Researcher: The target is an XRE family transcriptional regulator from Pseudomonadota: MFKNGMRPVHPGEVLREDFQSEMGFSAAALARALNVSTPTVNNILLERGGVSADMALRLAICLDTTPEFWLNLQTAYELRKAEQEHGDEIAAAVHRLVA

The starting nanobody, numbered sequentially along its chain, is: AVQLQASGGGFVQPGGSLRLSCAASGFYVYIYPIGWFRQAPGKEREFVSAIEGFGGSTYYADSVKGRFTISRDNSKNTVYLQMNSLRAEDTATYYCARALGVRPDLLSPAKSYRVWGQGTQVTVSS

Modelled complex:
């Protein structure tokens, strides 16, 4: 598990920077390929919404990835963001459940 | 900018060992698969080994299994290739490269990799 120093990486950043930038597709073209609305795609690209399991399946078919790639991105983002925002608070308040 | 820098090549006698490093910048190695390829003079670039980003599963070409070990240090954002029991046929320029979250069967074709580092020379000779 990677710890400390990593910034949160949203799936939308990966979709935008590593797929859209290289392949040159518009949000509208991606939405048609995914069979979803353009606002749905834009919410991910603008990092306003995450990737659901349904969307992970669609992205995997469309972009020749695994669906787990997108879900793992989403999980890593959420965990890292929570650590940044609440990590010290949680560590101070929560204790190990031991005998 | 997304970059990869391979290093650690050199001259070594048969049976010797080397460790190659692939330092990444502009992205985290825990997200993306990294592969090692090699190219001998007059030959096509050949798959050597890969490590997945998430989960860290490792893959090897048959010709290197049991001799080479791929590993990763996320805190240094670096992937390593430990090469043991080196043979003359391992002589090549070694390259590391990044793929996007592709299926495991797509980790061996070089075309799956979009970002390539500069090579490091490994020479195995008496």
């Amino acid at each position: 598990m990677f710890k400390n120093g990593m910034r949160p990486v949203h799936p939308g950043e990966v979709l935008r920077e590593d797929f859209q930038s290289e392949m040159g597709f518009s949000a509208a073209a991606l939405a048609r390929a995914l069979n979803v609305s353009t606002p749905t795609v834009n919410n991910i690209l603008l990092e306003r919404g995450g990737v659901s399991a349904d969307m992970a399946l669609r992205l995997a078919i469309c972009l020749d990835t695994t669906p787990e790639f997108w879900l793992n991105l989403q999980t890593a983002y959420e965990l890292r963001k929570a650590e940044q925002e609440h990590g010290d608070e949680i560590a101070a308040a929560v204790h190990r459940l031991v005998a | 900018a997304v970059q990869l820098q391979a290093s650690g090549g050199g001259f070594v006698q048969p049976g010797g060992s080397l460790r190659l490093s692939c330092a990444a910048s502009g992205f985290y190695v825990y997200i993306y698969p990294i592969g090692w390829f090699r190219q001998a003079p007059g030959k096509e670039r050949e798959f050597v080994s890969a490590i997945e980003g998430f989960g860290g599963s490792t893959y090897y070409a048959d010709s290197v299994k049991g001799r080479f070990t791929i590993s990763r240090d996320n805190s240094k954002n670096t992937v390593y290739l430990q090469m043991n029991s080196l043979r003359a046929e391992d002589t090549a320029t070694y390259y590391c490269a990044r793929a996007l979250g592709v299926r495991p069967d797509l980790l061996s074709p070089a075309k799956s990799y979009r970002v390539w580092g500069q090579g490091t020379q490994v020479t195995v000779s008496s």

Modeller: All structures, and all judgements of whether binding rises, falls or holds, are computed rather than measured.

Researcher: The first trial makes Y32Q, R98N and R103Y in the binder. Y32 touches target V14 and hydrogen-bonds to D18, while R98 and R103 form salt bridges with target D18 and D64, respectively. What happens?

Modeller: The variant is predicted to bind far worse, with no reliable placement on the target. Removing two positive charges facing acidic residues probably contributes. The starting design remains the incumbent.

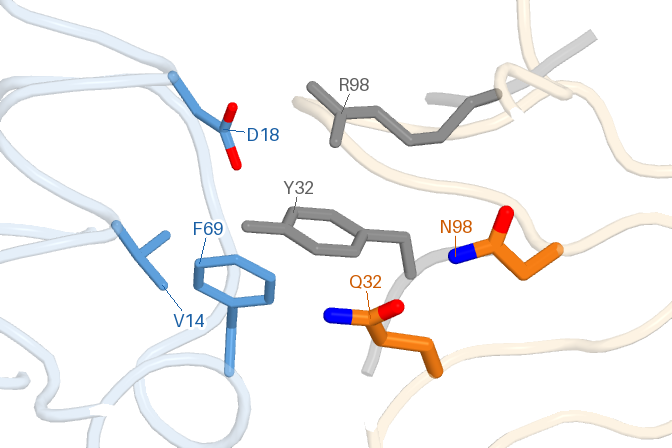
Y32Q and R98N near target V14, D18 and F69, with old side chains gray, new ones orange and target residues blue. In every panel, a dashed line is a polar contact in that particular model; the text goes by what most predictions agree on, which may be fewer bonds.

Researcher: What about L106R in CDR3, where the leucine rests against target D64?

Modeller: This is predicted to bind better and becomes the incumbent. R106 keeps the contact and adds a salt bridge, although binder Y32 loses touch with target V14. A positive charge likely suits the carboxylate better than a hydrocarbon does.

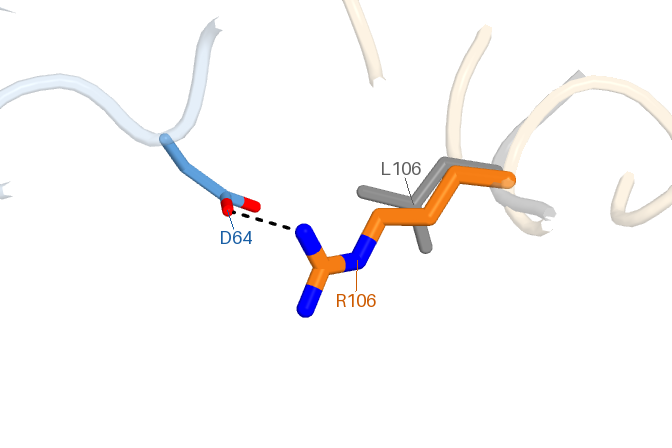
L106R beside target D64.

Researcher: On that background come Y32E, R98N and G101E. Y32 and R98 engage target D18, and G101 shares a backbone hydrogen bond with target T66.

Modeller: Predicted binding is far worse, and no dependable pose emerges. The added glutamates may be repelled by this acidic surface.

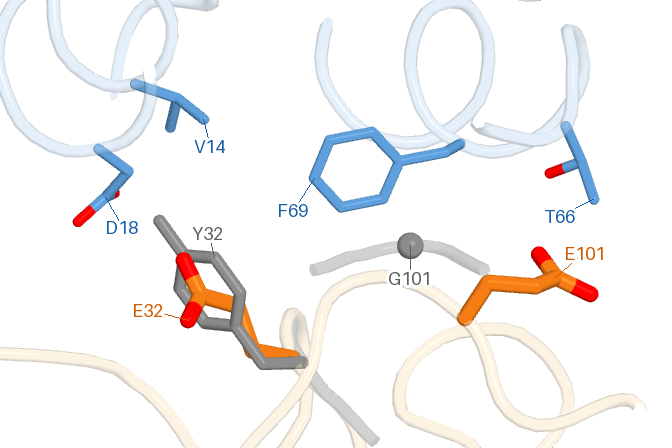
Y32E and G101E laid onto the earlier design's pose, near target V14, D18, T66 and F69.

Researcher: And G101Q, R106N and R114Y? G101 bonds to target T66, R106 pairs with target D64, and R114 grazes target E22.

Modeller: They are predicted to bind far worse. The complex is too uncertain to read contacts from, but lost positive charge or crowding at the glycine site could be responsible.

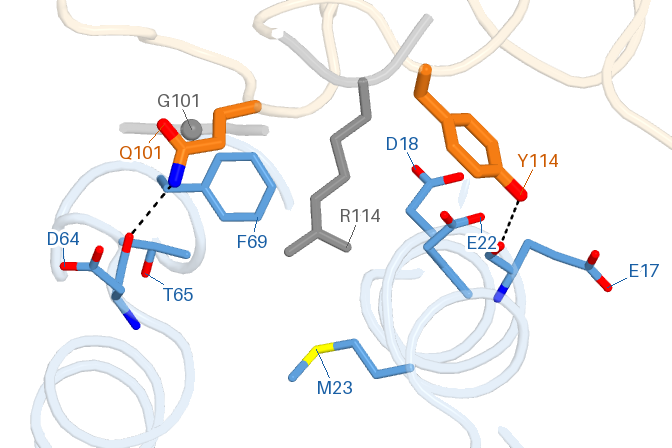
G101Q and R114Y with target E17, D18, E22, M23, D64, T65 and F69.

Researcher: Next are Y28P, V102L and R103P. Y28, in CDR1, lies against target M6, R7 and V9 and hydrogen-bonds to R7's backbone. V102 brushes target D64 and T66, and R103 now leans on T66.

Modeller: The combination is predicted to bind worse. P28 retains only target V9, a plausible cause, while L102 and P103 keep their predecessors' contacts. Binder I31 and F54 lose target F69, though F54 gains A76.

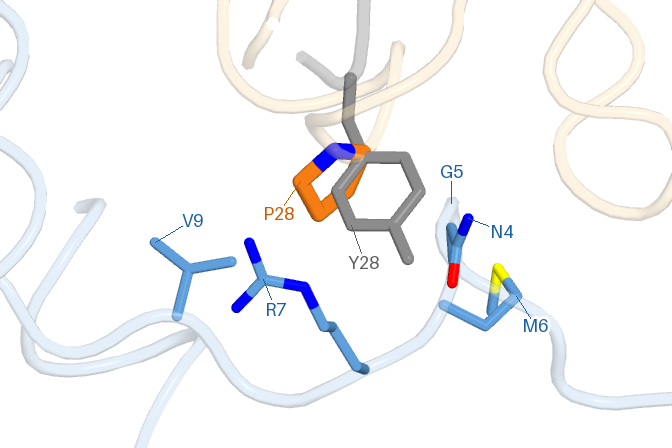
Y28P beside target N4, G5, M6, R7 and V9.

Researcher: What does Y28P do alone, replacing that same tyrosine on the target's M6 to V9 loop?

Modeller: It is predicted to bind far worse than the incumbent. Proline touches target G5 and V9, and binder I31 loses target F69. The missing aromatic packing and hydrogen bond probably matter in this background.

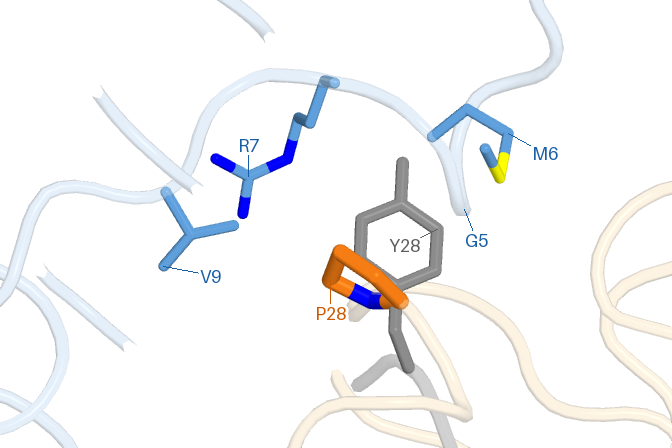
Y28P with target G5, M6, R7 and V9.

Researcher: How does V102A fare, given that the valine only skims target D64 and T66?

Modeller: The prediction is worse binding. Alanine skims just D64, and binder R103 gains target T65, but binder G101 loses its bond to target T66. Valine may help hold the neighbouring backbone in position.

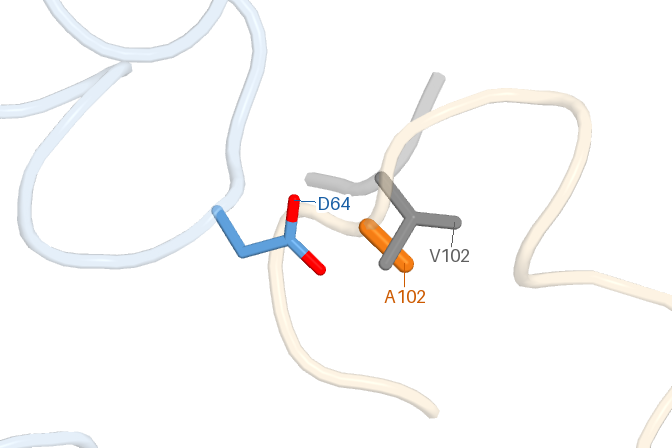
V102A near target D64.

Researcher: Consider F54H, R98N and R106H. F54, in CDR2, sits against target F69, N72 and L73, and the arginines pair with target D18 and D64.

Modeller: This variant is predicted to bind far worse and cannot be placed reliably. Histidine is more polar than phenylalanine and mostly uncharged, so both hydrophobic packing and charge pairing probably suffer.

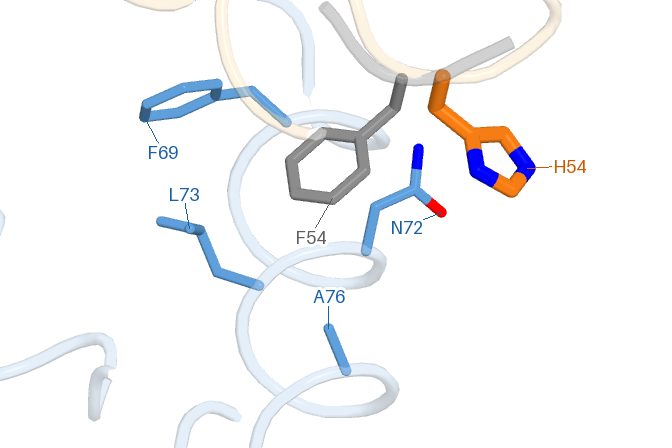
F54H with target F69, N72, L73 and A76.

Researcher: What about Y28P with R106L and R114H? Y28 covers target M6, R7 and V9, R106 bridges to target D64, and R114 just reaches target E22.

Modeller: Binding is predicted to be far worse. P28 keeps only V9, L106 scarcely meets D64, H114 has no stable partner, and binder F54 loses target F69. This fits the separate comparisons at positions 28 and 106.

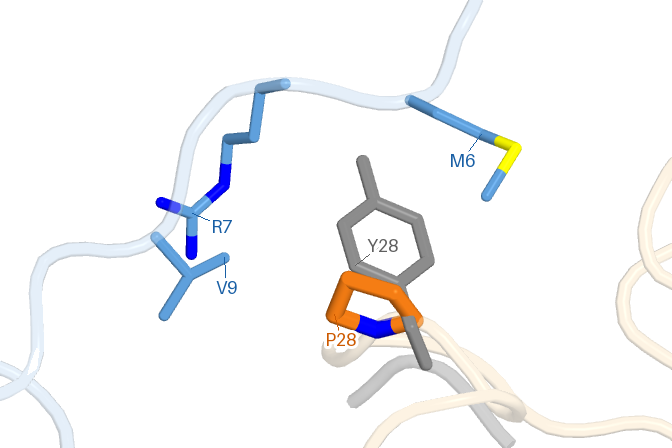
Y28P beside target M6, R7 and V9.

Researcher: And the single CDR1 replacement Y30H, where tyrosine contacts target M6?

Modeller: It is predicted to bind worse. Histidine still touches M6, so the contacts do not explain the drop.

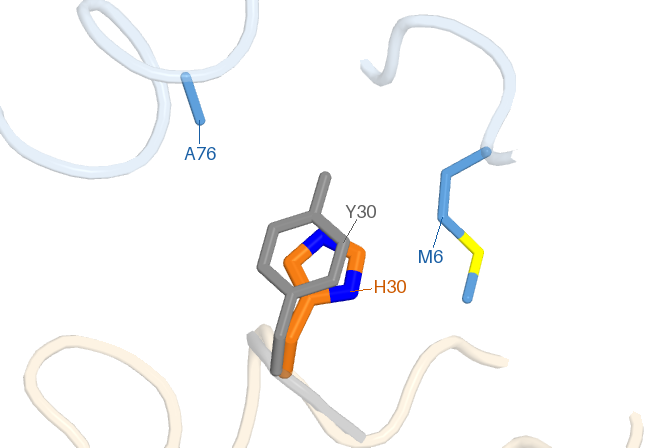
Y30H near target M6 and A76.

Researcher: Now take Y28D, F54I and G101S. The old residues meet the target's M6 to V9 loop, its helical F69, N72 and L73, and its T66 backbone, respectively.

Modeller: Far worse binding is predicted, without a trustworthy pose. Losing two aromatic rings may hurt, but that cannot be separated from replacing the glycine.

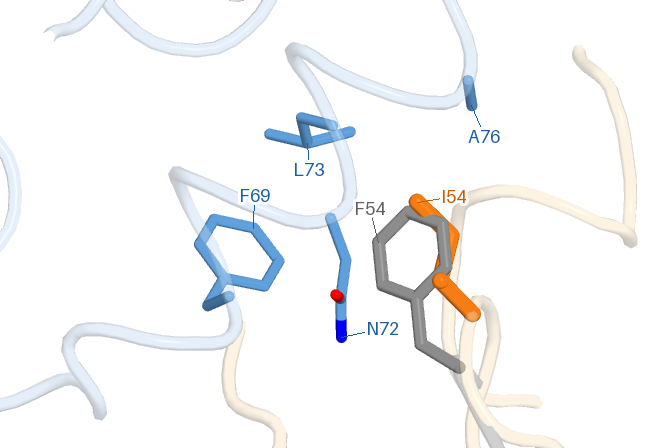
F54I with target F69, N72, L73 and A76.

Researcher: Another trial combines Y28P, P33D and L100V. Y28 holds target M6, R7 and V9, P33 has no lasting contact, and L100 lies on target D18 and F19.

Modeller: It is predicted to bind better, and all three replacements join R106 in the incumbent. P28 touches target R7 and V9, D33 has no steady partner, and V100 adds target F69 to leucine's contacts. Binder F54 gains target A76, and binder framework residue N74 gains target M6. Valine may fit the hydrophobic patch better, or D33 may reshape CDR1. Since Y28P alone was unfavorable, context evidently matters.

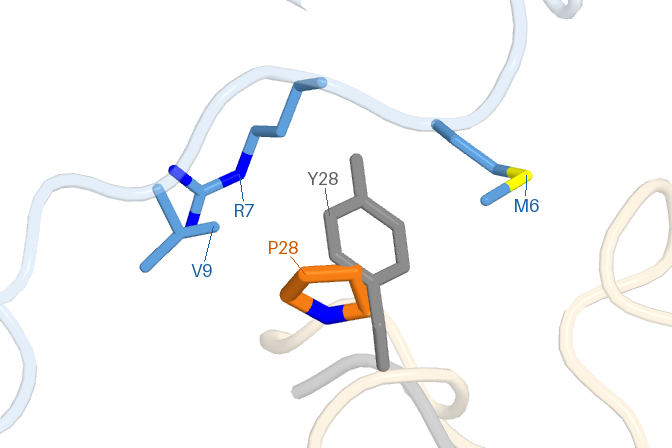
Y28P near target M6, R7 and V9.

Researcher: From there, what about P28R, V100L and G101S? P28 touches target R7 and V9, V100 meets target D18, F19 and F69, and G101 bonds to target T66.

Modeller: The variant is predicted to bind far worse, and its placement is uncertain. Arginine might be repelled by target R7, and serine might distort CDR3.

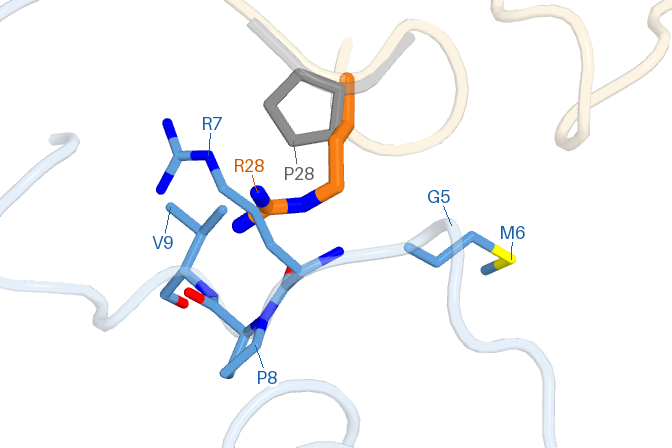
P28R laid onto the earlier design's pose, with target G5, M6, R7, P8 and V9.

Researcher: Suppose V100L and G101S, starting from those same contacts, come with Y30D. Y30 now touches target M6 and hydrogen-bonds to target R7's backbone.

Modeller: Predicted binding is again far worse. D30 forms a salt bridge with target R80 instead, and L100 keeps valine's partners. S101 only grazes target F69, while the T66 bond passes to binder V102. Binder F54 loses target F69 and A76, and binder N74 loses target M6. The new bonds apparently cannot offset the disturbed packing.

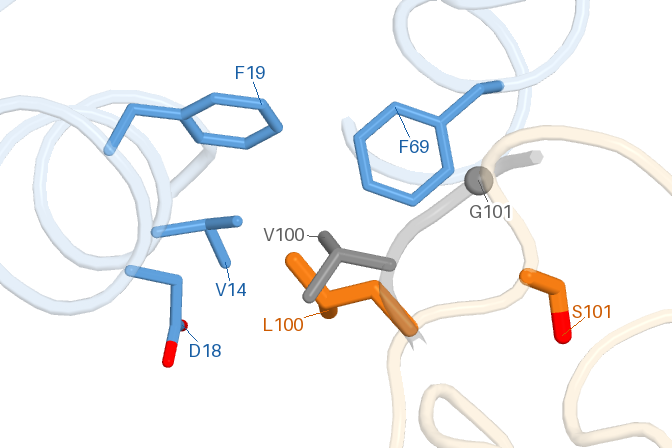
V100L and G101S with target V14, D18, F19 and F69.

Researcher: How about Y30W, Y32F and R114W? Y30 engages target M6 and R7, Y32 hydrogen-bonds to target D18, and R114 lightly touches target D18, E22 and M23.

Modeller: Together they are predicted to bind worse. W30 meets target F2 and G5, F32 meets target V14 and F69, and W114 covers target D18, F19, E22 and M23. The extra packing probably fails to repay the lost hydrogen bonds and charge.

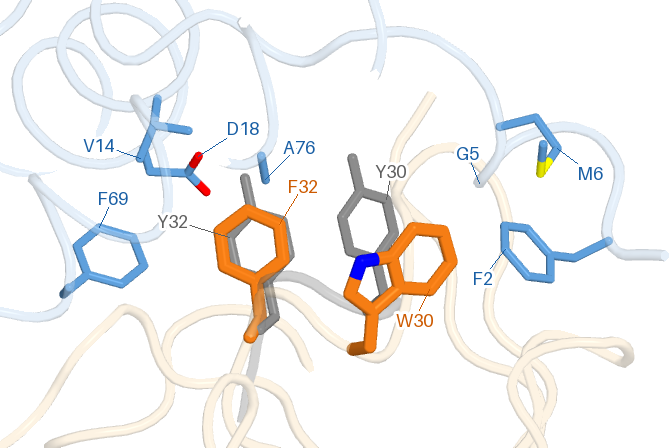
Y30W and Y32F with target F2, G5, M6, V14, D18, F69 and A76.

Researcher: What of F27L, G55S and P109L, one in each CDR? None of the old residues contacts the target steadily.

Modeller: This variant is predicted to bind better and becomes the incumbent. L27 settles against target V9, E13 and V14, while S55 and L109 make no steady contact. Binder R98 adds a salt bridge to target E22, and binder F54 loses target A76. Leucine may fit where the rigid ring could not, though its effect is not isolated.

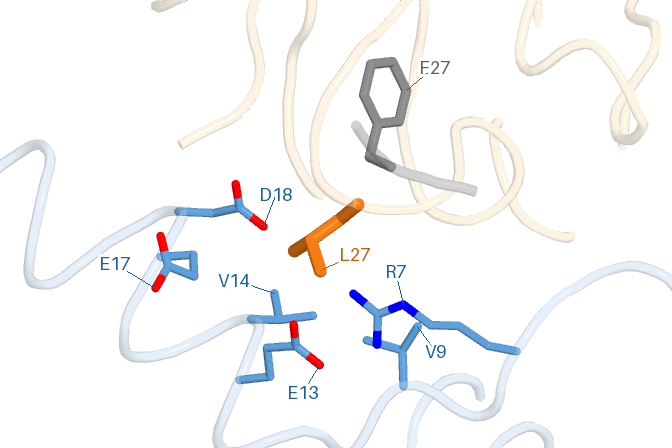
F27L with target R7, V9, E13, V14, E17 and D18.

Researcher: Which design is best overall?

Modeller: The one carrying F27L, Y28P, P33D, G55S, L100V, L106R and P109L. It is predicted to bind far better than the start, with a confidently modelled interface: AVQLQASGGGFVQPGGSLRLSCAASGLPVYIYDIGWFRQAPGKEREFVSAIEGFSGSTYYADSVKGRFTISRDNSKNTVYLQMNSLRAEDTATYYCARAVGVRPDRLSLAKSYRVWGQGTQVTVSS

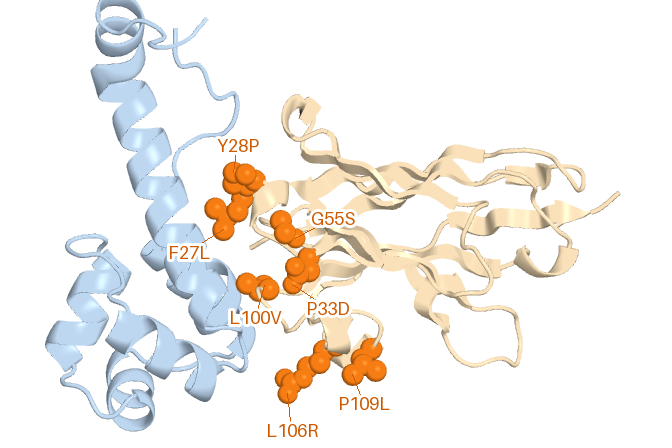
The final complex, with the target pale blue, the binder pale orange and side chains that differ from the start as orange spheres.

Researcher: What does this target want from a binder?

Modeller: The predictions favor positive charges and hydrogen-bond donors facing its acids: binder R106 at target D64, Y32 and R98 at target D18, and R98 and R114 at target E22. Of these, only R106 is supported by a single replacement.

They also favor hydrophobic packing: binder L27, P28 and I31 around target V9, Y30 on target M6, V100 on target F19 and F69, and F54 on target F69 and L73. Binder G101, with V102 beside it, appears to preserve the backbone bond to target T66.

The predictions disfavor histidine at binder position 30, alanine at 102, and proline at 28 introduced alone. Every variant replacing binder R98, G101 or F54 is also predicted to bind far worse, although each carries other replacements too.